# Designing a minibinder against a DUF4136 protein

The target is a DUF4136 domain-containing protein from Bacteroidota.

Target sequence: MRNVCYIATLFLVLGCTKQSTETRYYPSKSSFPIEKIELVDLDTVQLNFKELTNKIARYYNEEKRLFVEFNDSTIKKQVIPYTYDGGLVKFKNVLRIKSDSILIDNGYPISELKRILKRHFENKGRVPHYSDAPERALVEVTIDTSMNGKELKEVLIKITRAFDEINEETKDTLKLRVFFDYFRQLPLPPPPPNMKSKYK

Starting binder: MLTEEELREKARELAREAIRENKPFSPEESASAVLIRDGERMQLRLQTKDGEVWPQELPVDPEVPDGRILRVNF

The two are predicted to dock like this:
């Protein structure tokens, strides 16, 4: 009895101390600076999507880095949101994901994500209206502006899982560049009328 | 505090500058621009005559009111 309890207790302690949590980094581990970091836990953050997106932009302008973090089962995932550096970006290099919808062609459900994301990385200018190159391939994530970190986490889990499968097939040669934006989802106002031509 | 027409002209000037600085855009082929400011972000979206949309992130300009979205021909 005492020896059985001692063996069971020792085994539980060893199991706990030897258990490890894998961490995965996006775009890559080498992209993560040692300093000027703030981690935002998507399970606990008090910011909505609009507020988080604005905070990321502010940090970039202050030469700081903001990372988002979440757990996908036993895997910890850390993402550096991509930020534009002020140049024009061709729309064909941006794969847009809105919640559970992939906004390319006539639209696809998120269940098609691996296939469409793989095409995004592998097109390499072959079809002129798809991405130019894997290093230019961006992924835009949007959710409703009032949604929070848990809804963002759900989308990022799907994206990172699909990416990990694709990247394994290429022996880790790809990098996932994800940015958060809702501006493309806003309805465009109409152009103003030409007042001079109308009132001669 | 800019008037509506002054804001629209500012948006046209930003669009023309974006084209100049980001060749190979052709100014004759651009049809419209949308200027969006929301909080600490400002974005210009050019739409070419072929329907392509080209975003550019801009420094926030305090003369553009927070929450403003406007579209111009240029």
């Amino acid at each position: 009895m005492r020896n059985v309890c001692y063996i069971a207790t020792l085994f539980l302690v060893l199991g706990c101390t030897k258990q490890s949590t894998e961490t995965r980094y996006y775009p890559s581990k080498s992209s993560f600076p040692i300093e000027k970091i703030e981690l935002v836990d998507l399970d606990t953050v008090q910011l909505n999507f609009k507020e988080l997106t604005n905070k990321i932009a502010r940090y970039y302008n202050e030469e700081k880095r903001l990372f988002v973090e979440f757990n996908d089962s036993t895997i910890k995932k850390q993402v550096i949101p991509y930020t534009y550096d002020g140049g024009l970006v061709k729309f064909k290099n941006v794969l847009r994901i809105k919640s559970d919808s992939i906004l390319i062609d006539n639209g696809y459900p998120i269940s098609e994500l691996k296939r469409i994301l793989k095409r995004h990385f592998e097109n390499k200018g072959r079809v002129p209206h798809y991405s130019d190159a894997p290093e230019r391939a961006l992924v835009e994530v949007t959710i409703d502006t009032s949604m929070n970190g848990k809804e963002l986490k759900e989308v990022l889990i799907k994206i990172t899982r699909a990416f990990d499968e694709i990247n394994e097939e290429t022996k880790d040669t790809l990098k996932l560049r994800v940015f958060f934006d809702y501006f493309r989802q806003l309805p465009l106002p109409p152009p103003p009328p030409n007042m001079k031509s109308k009132y001669k | 505090m800019l008037t509506e027409e002054e804001l629209r002209e500012k948006a046209r000037e930003l669009a023309r500058e974006a084209i100049r600085e980001n060749k190979p855009f052709s100014p004759e082929e651009s049809a419209s621009a949308v200027l969006i400011r929301d909080g600490e972000r400002m974005q210009l979206r050019l739409q070419t005559k072929d329907g392509e949309v080209w975003p550019q992130e801009l420094p926030v300009d305090p003369e553009v009111p927070d929450g403003r979205i406007l579209r111009v021909n240029f």

Nothing here is measured: all structures and outcomes are computed predictions.

## The binder's strands and loops

The first step is Val53Glu, in the binder's third strand, where valine only grazes target Val89 and Phe91. It is predicted to diminish binding sharply, so the starting design remains the running best. The variant has no reliably modelled pose, but a carboxylate probably sits poorly beside these nonpolar side chains.

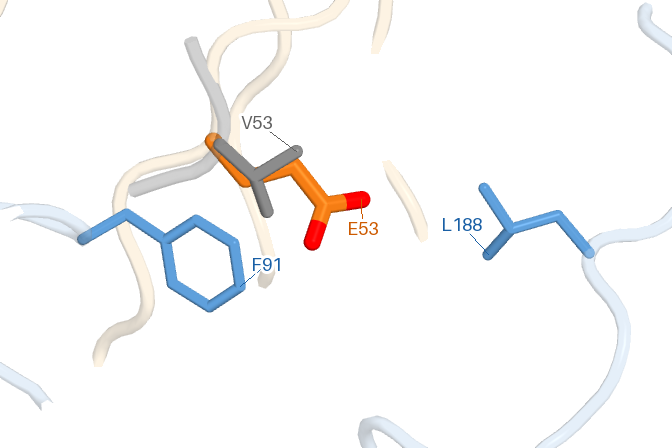
Val53Glu near target Phe91 and Leu188, with the old side chain gray, the new one orange and target residues blue. In every panel, a dashed line is a polar contact in that particular model; the description keeps to bonds found in a majority of the models.

Ile69Val shortens a fourth-strand side chain that rests on target Leu186 and Pro189. The substitution is expected to hurt and is dropped. Its new contacts are uncertain; in this arrangement, isoleucine's extra carbon may be needed to reach the target.

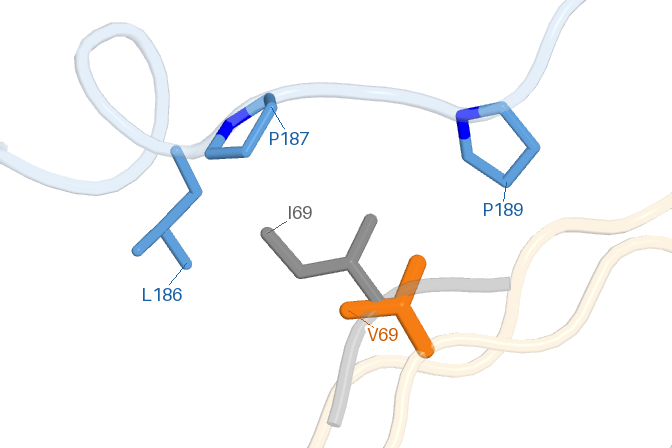
Ile69Val with target Leu186, Pro187 and Pro189.

Back in the third strand, Trp54Tyr replaces an indole lying against target Lys90. The prediction is diminished binding. Tyrosine cannot be placed with confidence, though its smaller ring plausibly covers less of the lysine's long side chain.

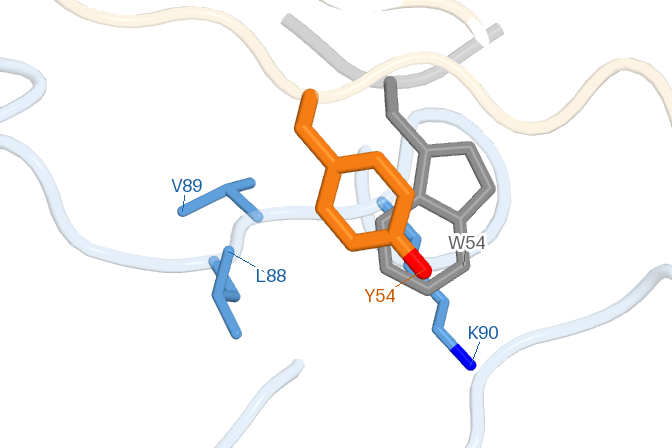
Trp54Tyr with target Leu88, Val89 and Lys90.

Glu40Lys reverses the charge of a binder loop residue that forms a salt bridge with target Arg58. This is expected to hurt. No dependable complex emerges, perhaps because an attraction has become a repulsion between positive charges.

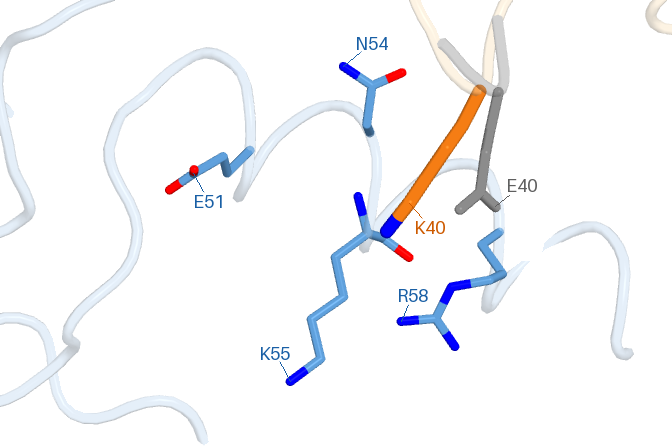
Glu40Lys with target Glu51, Asn54, Lys55 and Arg58.

In the second strand, Arg45Tyr puts a ring where arginine lies along target Arg184. Binding is predicted to diminish, and the pose is unresolved. A rigid ring may fit this spot less well than a long, flexible side chain.

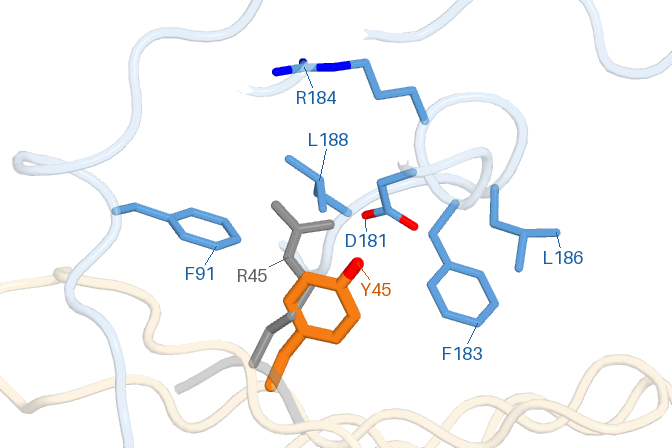
Arg45Tyr with target residues including Phe183, Arg184 and Leu186.

Next comes Gly39Lys + Gln56Thr + Arg71Phe. The loop glycine has no lasting target contact, the third-strand glutamine touches target Leu88, and the fourth-strand arginine touches target Pro191. Together the substitutions are expected to hurt, leaving the starting design in place. There is no trustworthy pose to inspect, and no way to separate the effects of a less flexible loop, a shorter side chain and a lost charge.

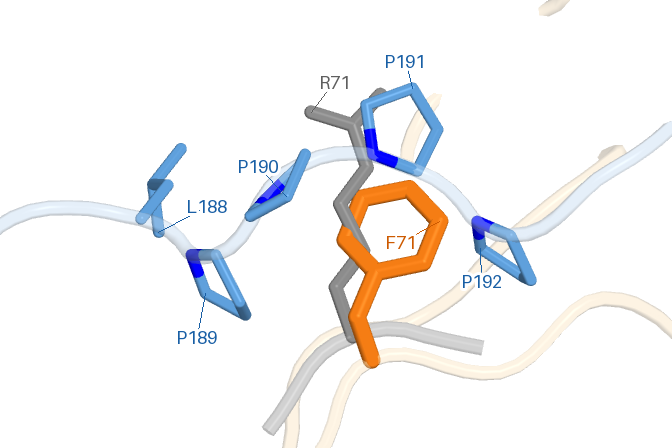
Arg71Phe with target Leu188 and Pro189 through Pro192.

## The third strand, near target Val89 and Tyr84

Pro55Ile replaces a third-strand proline that only brushes target Tyr84, Leu88, Val89 and Arg184. It is predicted to boost binding greatly, and this variant becomes the running best.

Binder Ile55 makes a backbone-to-backbone hydrogen bond with target Val89 and nestles against target Phe91. Proline lacks a backbone NH, so replacing it probably allows strand-like pairing, while isoleucine adds a nonpolar partner for the ring. The whole binder also shifts. Its Ser32 now touches target Pro190 and hydrogen bonds to that backbone, and its Val34 meets target Pro189. In exchange, binder Arg41, Arg45 and Ile69 lose their packing against target Ala57, Arg184 and Pro189, respectively.

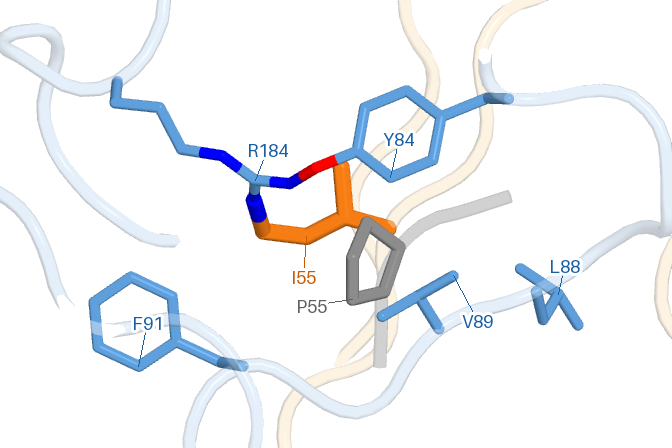
Pro55Ile with target Tyr84, Leu88, Val89, Phe91 and Arg184.

Two residues along, Glu57Tyr changes a glutamate that leans on target Tyr84. This is expected to hurt badly and is not kept. Two tyrosines can stack in principle, but no convincing pose appears, suggesting that the site does not accommodate a bulky ring.

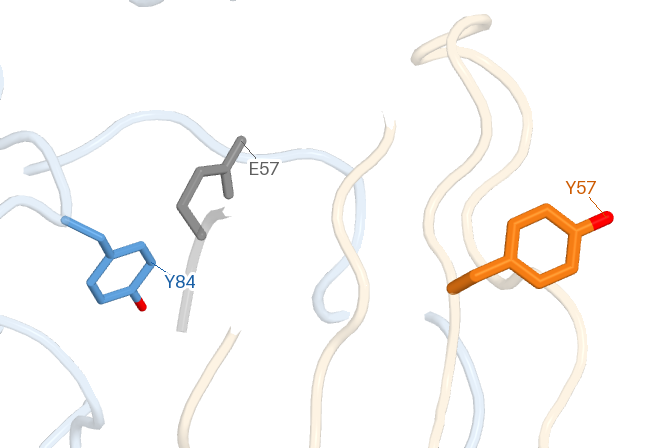
Glu57Tyr with target Tyr84.

Glu57Gln turns the same glutamate, against target Tyr84, into a neutral amide. The predicted boost to binding makes this the running best, now carrying Pro55Ile + Glu57Gln. Glutamine keeps the contact with the ring, although binder Glu40 loses its salt bridge to target Arg58. Shedding the charge while keeping the shape and polarity may lower the cost of partial burial.

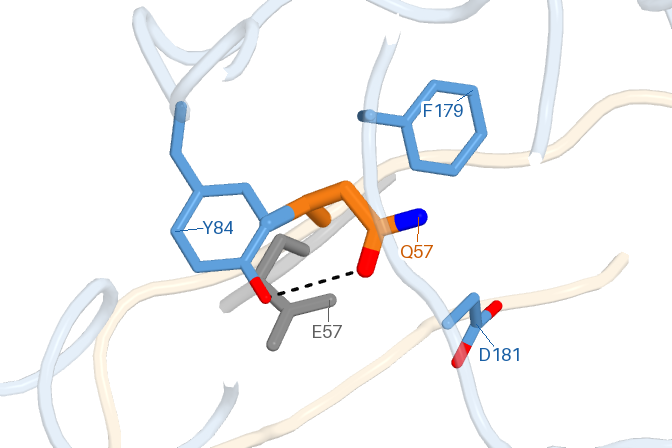
Glu57Gln with target Tyr84, Phe179 and Asp181.

## Around target Asp181 and Leu186

Gln43Lys alters a second-strand glutamine that now hydrogen bonds to target Asp181 and rests on target Phe183. It is predicted to diminish binding, so glutamine stays.

The lysine forms a salt bridge with target Asp181 and touches target Leu186 instead of Phe183. Elsewhere, binder Pro24 reaches target Leu88, while binder Asp38 loses its salt bridge to target Lys50. Binder Glu40 regains its salt bridge to target Arg58, but loses its packing there and a backbone hydrogen bond to target Asn54. The new charge pairs apparently do not repay these losses.

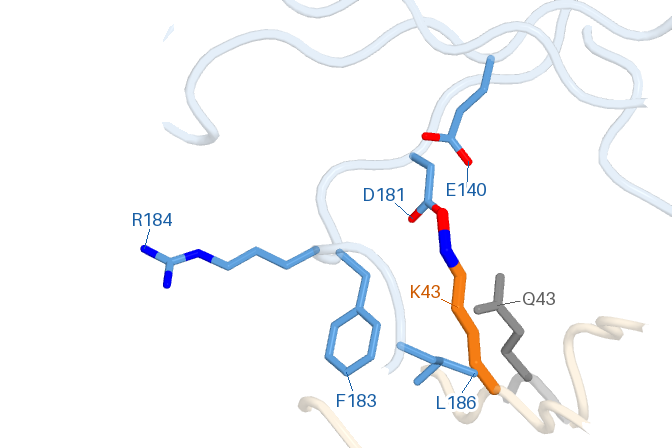
Gln43Lys with target residues including Asp181, Phe183 and Leu186.

Ile69Val returns in a different setting, since the isoleucine no longer holds a steady target contact. Predicted binding is essentially unchanged, and the running best keeps isoleucine. Valine makes no steady contact either, though binder Pro24 picks up target Leu88. The contrast with the earlier attempt suggests that the extra carbon matters when isoleucine is packed against the target.

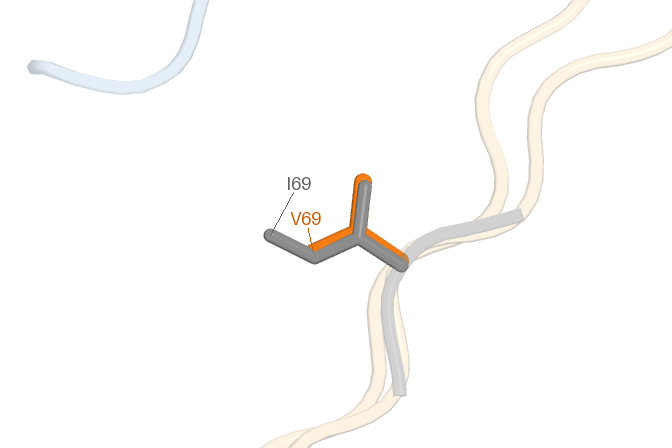
Ile69Val, with no target residue near enough to draw.

Ile19Asn + Arg41Gln + Leu46Ser spans the binder's first helix and second strand. The helical isoleucine skims target Leu88, and the leucine presses against it. The arginine touches target Thr53, Asn54, Asp181, Tyr182 and Phe183, forming a salt bridge with the aspartate. The combination is expected to hurt severely and is discarded. No reliable pose remains. Losing the salt bridge and losing nonpolar cover for target Leu88 are both plausible causes, but this step cannot tell them apart.

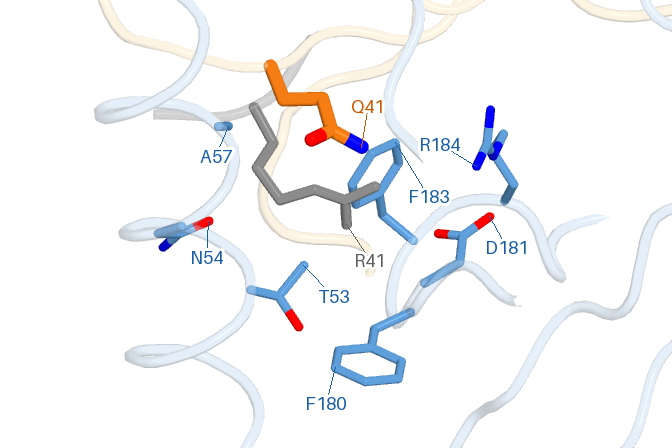
Arg41Gln with target residues including Thr53, Asn54, Asp181 and Phe183.

## The end of the third strand and the following loop

Gln57Met exchanges the amide beside target Tyr84 for a nonpolar side chain of similar length. Binding is predicted to diminish steeply, and the binder cannot be placed with confidence. Taken with the glutamate and tyrosine results, this suggests that the position prefers a slim, polar, uncharged side chain.

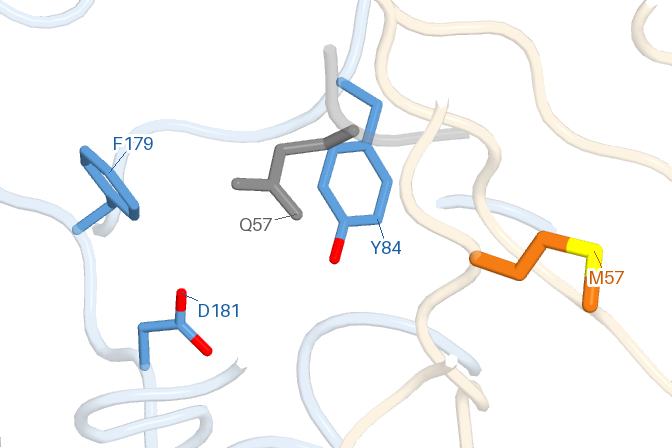
Gln57Met with target Tyr84, Phe179 and Asp181.

Pro59Asp changes a loop proline that makes only glancing contact with target Asn61. It is expected to hurt greatly, so proline stays. The variant has no dependable pose, and that faint contact does not explain the result. Proline may be holding the loop in shape.

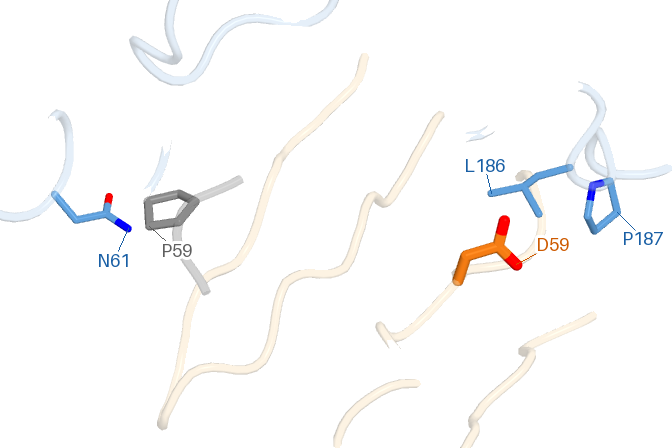
Pro59Asp with target Asn61, Leu186 and Pro187.

## The first helix and the fourth strand

Ile19Leu + Ile69Val + Asn73Ser makes three conservative substitutions. In the binder's helix, Ile19 grazes target Leu88; in its fourth strand, Ile69 has no steady partner and Asn73 touches target Pro193. The set is expected to help, and all three join the running best.

Binder Leu19 and Ser73 keep their predecessors' contacts, while binder Val69 now rests on target Leu186. That nonpolar contact may contribute, but Ile69Val alone makes little difference on the same background, so no single substitution can take the credit.

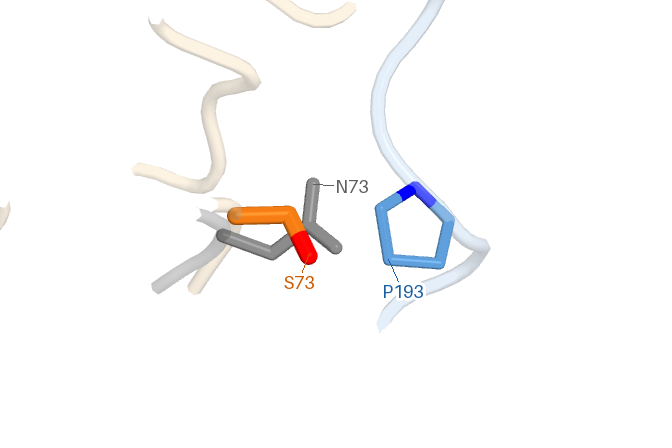
Asn73Ser with target Pro193.

Leu19Tyr enlarges the helix residue that lightly touches target Leu88. It is predicted to diminish binding strongly and is rejected. With no reliable pose, the contacts offer no explanation, though the ring might crowd the binder's own core or its surface around target Leu88.

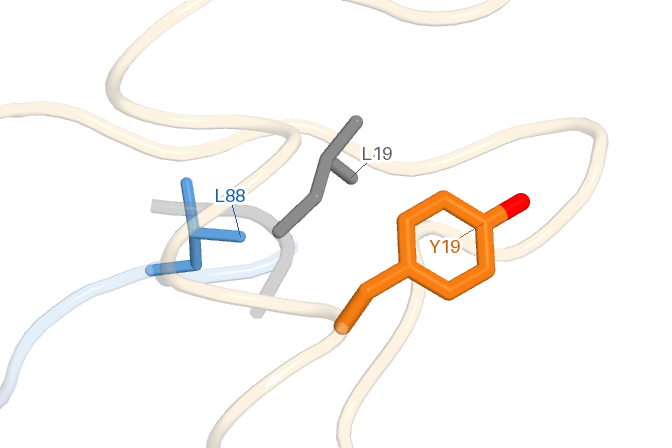
Leu19Tyr with target Leu88.

## The whole interface

The overall best design carries Ile19Leu + Pro55Ile + Glu57Gln + Ile69Val + Asn73Ser. Its interface is modelled with confidence, and it is predicted to bind far better than the starting design.

Final binder: MLTEEELREKARELAREALRENKPFSPEESASAVLIRDGERMQLRLQTKDGEVWIQQLPVDPEVPDGRVLRVSF

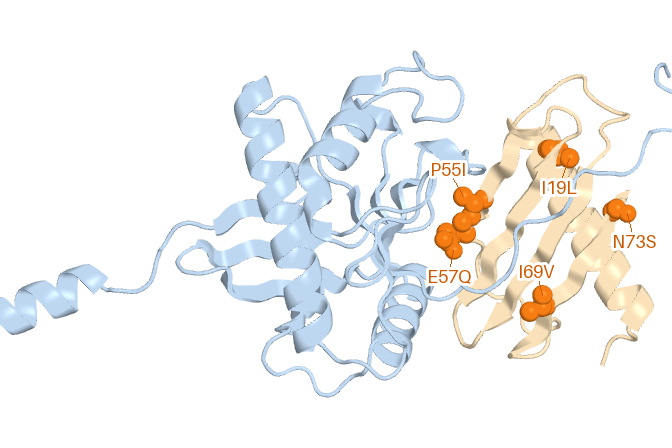
The final complex, with the target pale blue, the binder pale orange and side chains that differ from the start as orange spheres.

The predictions favor a binder whose third strand pairs with the target backbone, joining binder Val53 to target Phe91 and binder Ile55 to target Val89. Both positions suit nonpolar side chains that meet target Phe91. Binder position 54 favors tryptophan over tyrosine against target Lys90, and position 57 favors neutral, polar glutamine against target Tyr84.

Target Leu88 is surrounded by binder Ala18, Asn22, Leu46, Trp54 and Gln56, while nonpolar binder Val34, Ile36 and Val69 cover target Phe183, Leu186 and Pro189 between them. Salt bridges link binder Asp38, Arg41 and Glu52 to target Lys50, Asp181 and Lys92, respectively. Binder Gln43 hydrogen bonds to target Asp181, and binder Ser32, Arg45 and Gln47 to the backbone in and just before the target's proline-rich stretch. Many of these modelled contacts are never probed individually.

On the binder, the predictions argue against proline at 55, negative charge at 53, 57 or 59, lysine at 40 or 43, tyrosine at 19, 45 or 57, and methionine at 57. They also favor judging each substitution in its current setting, because its effect can change once the pose moves.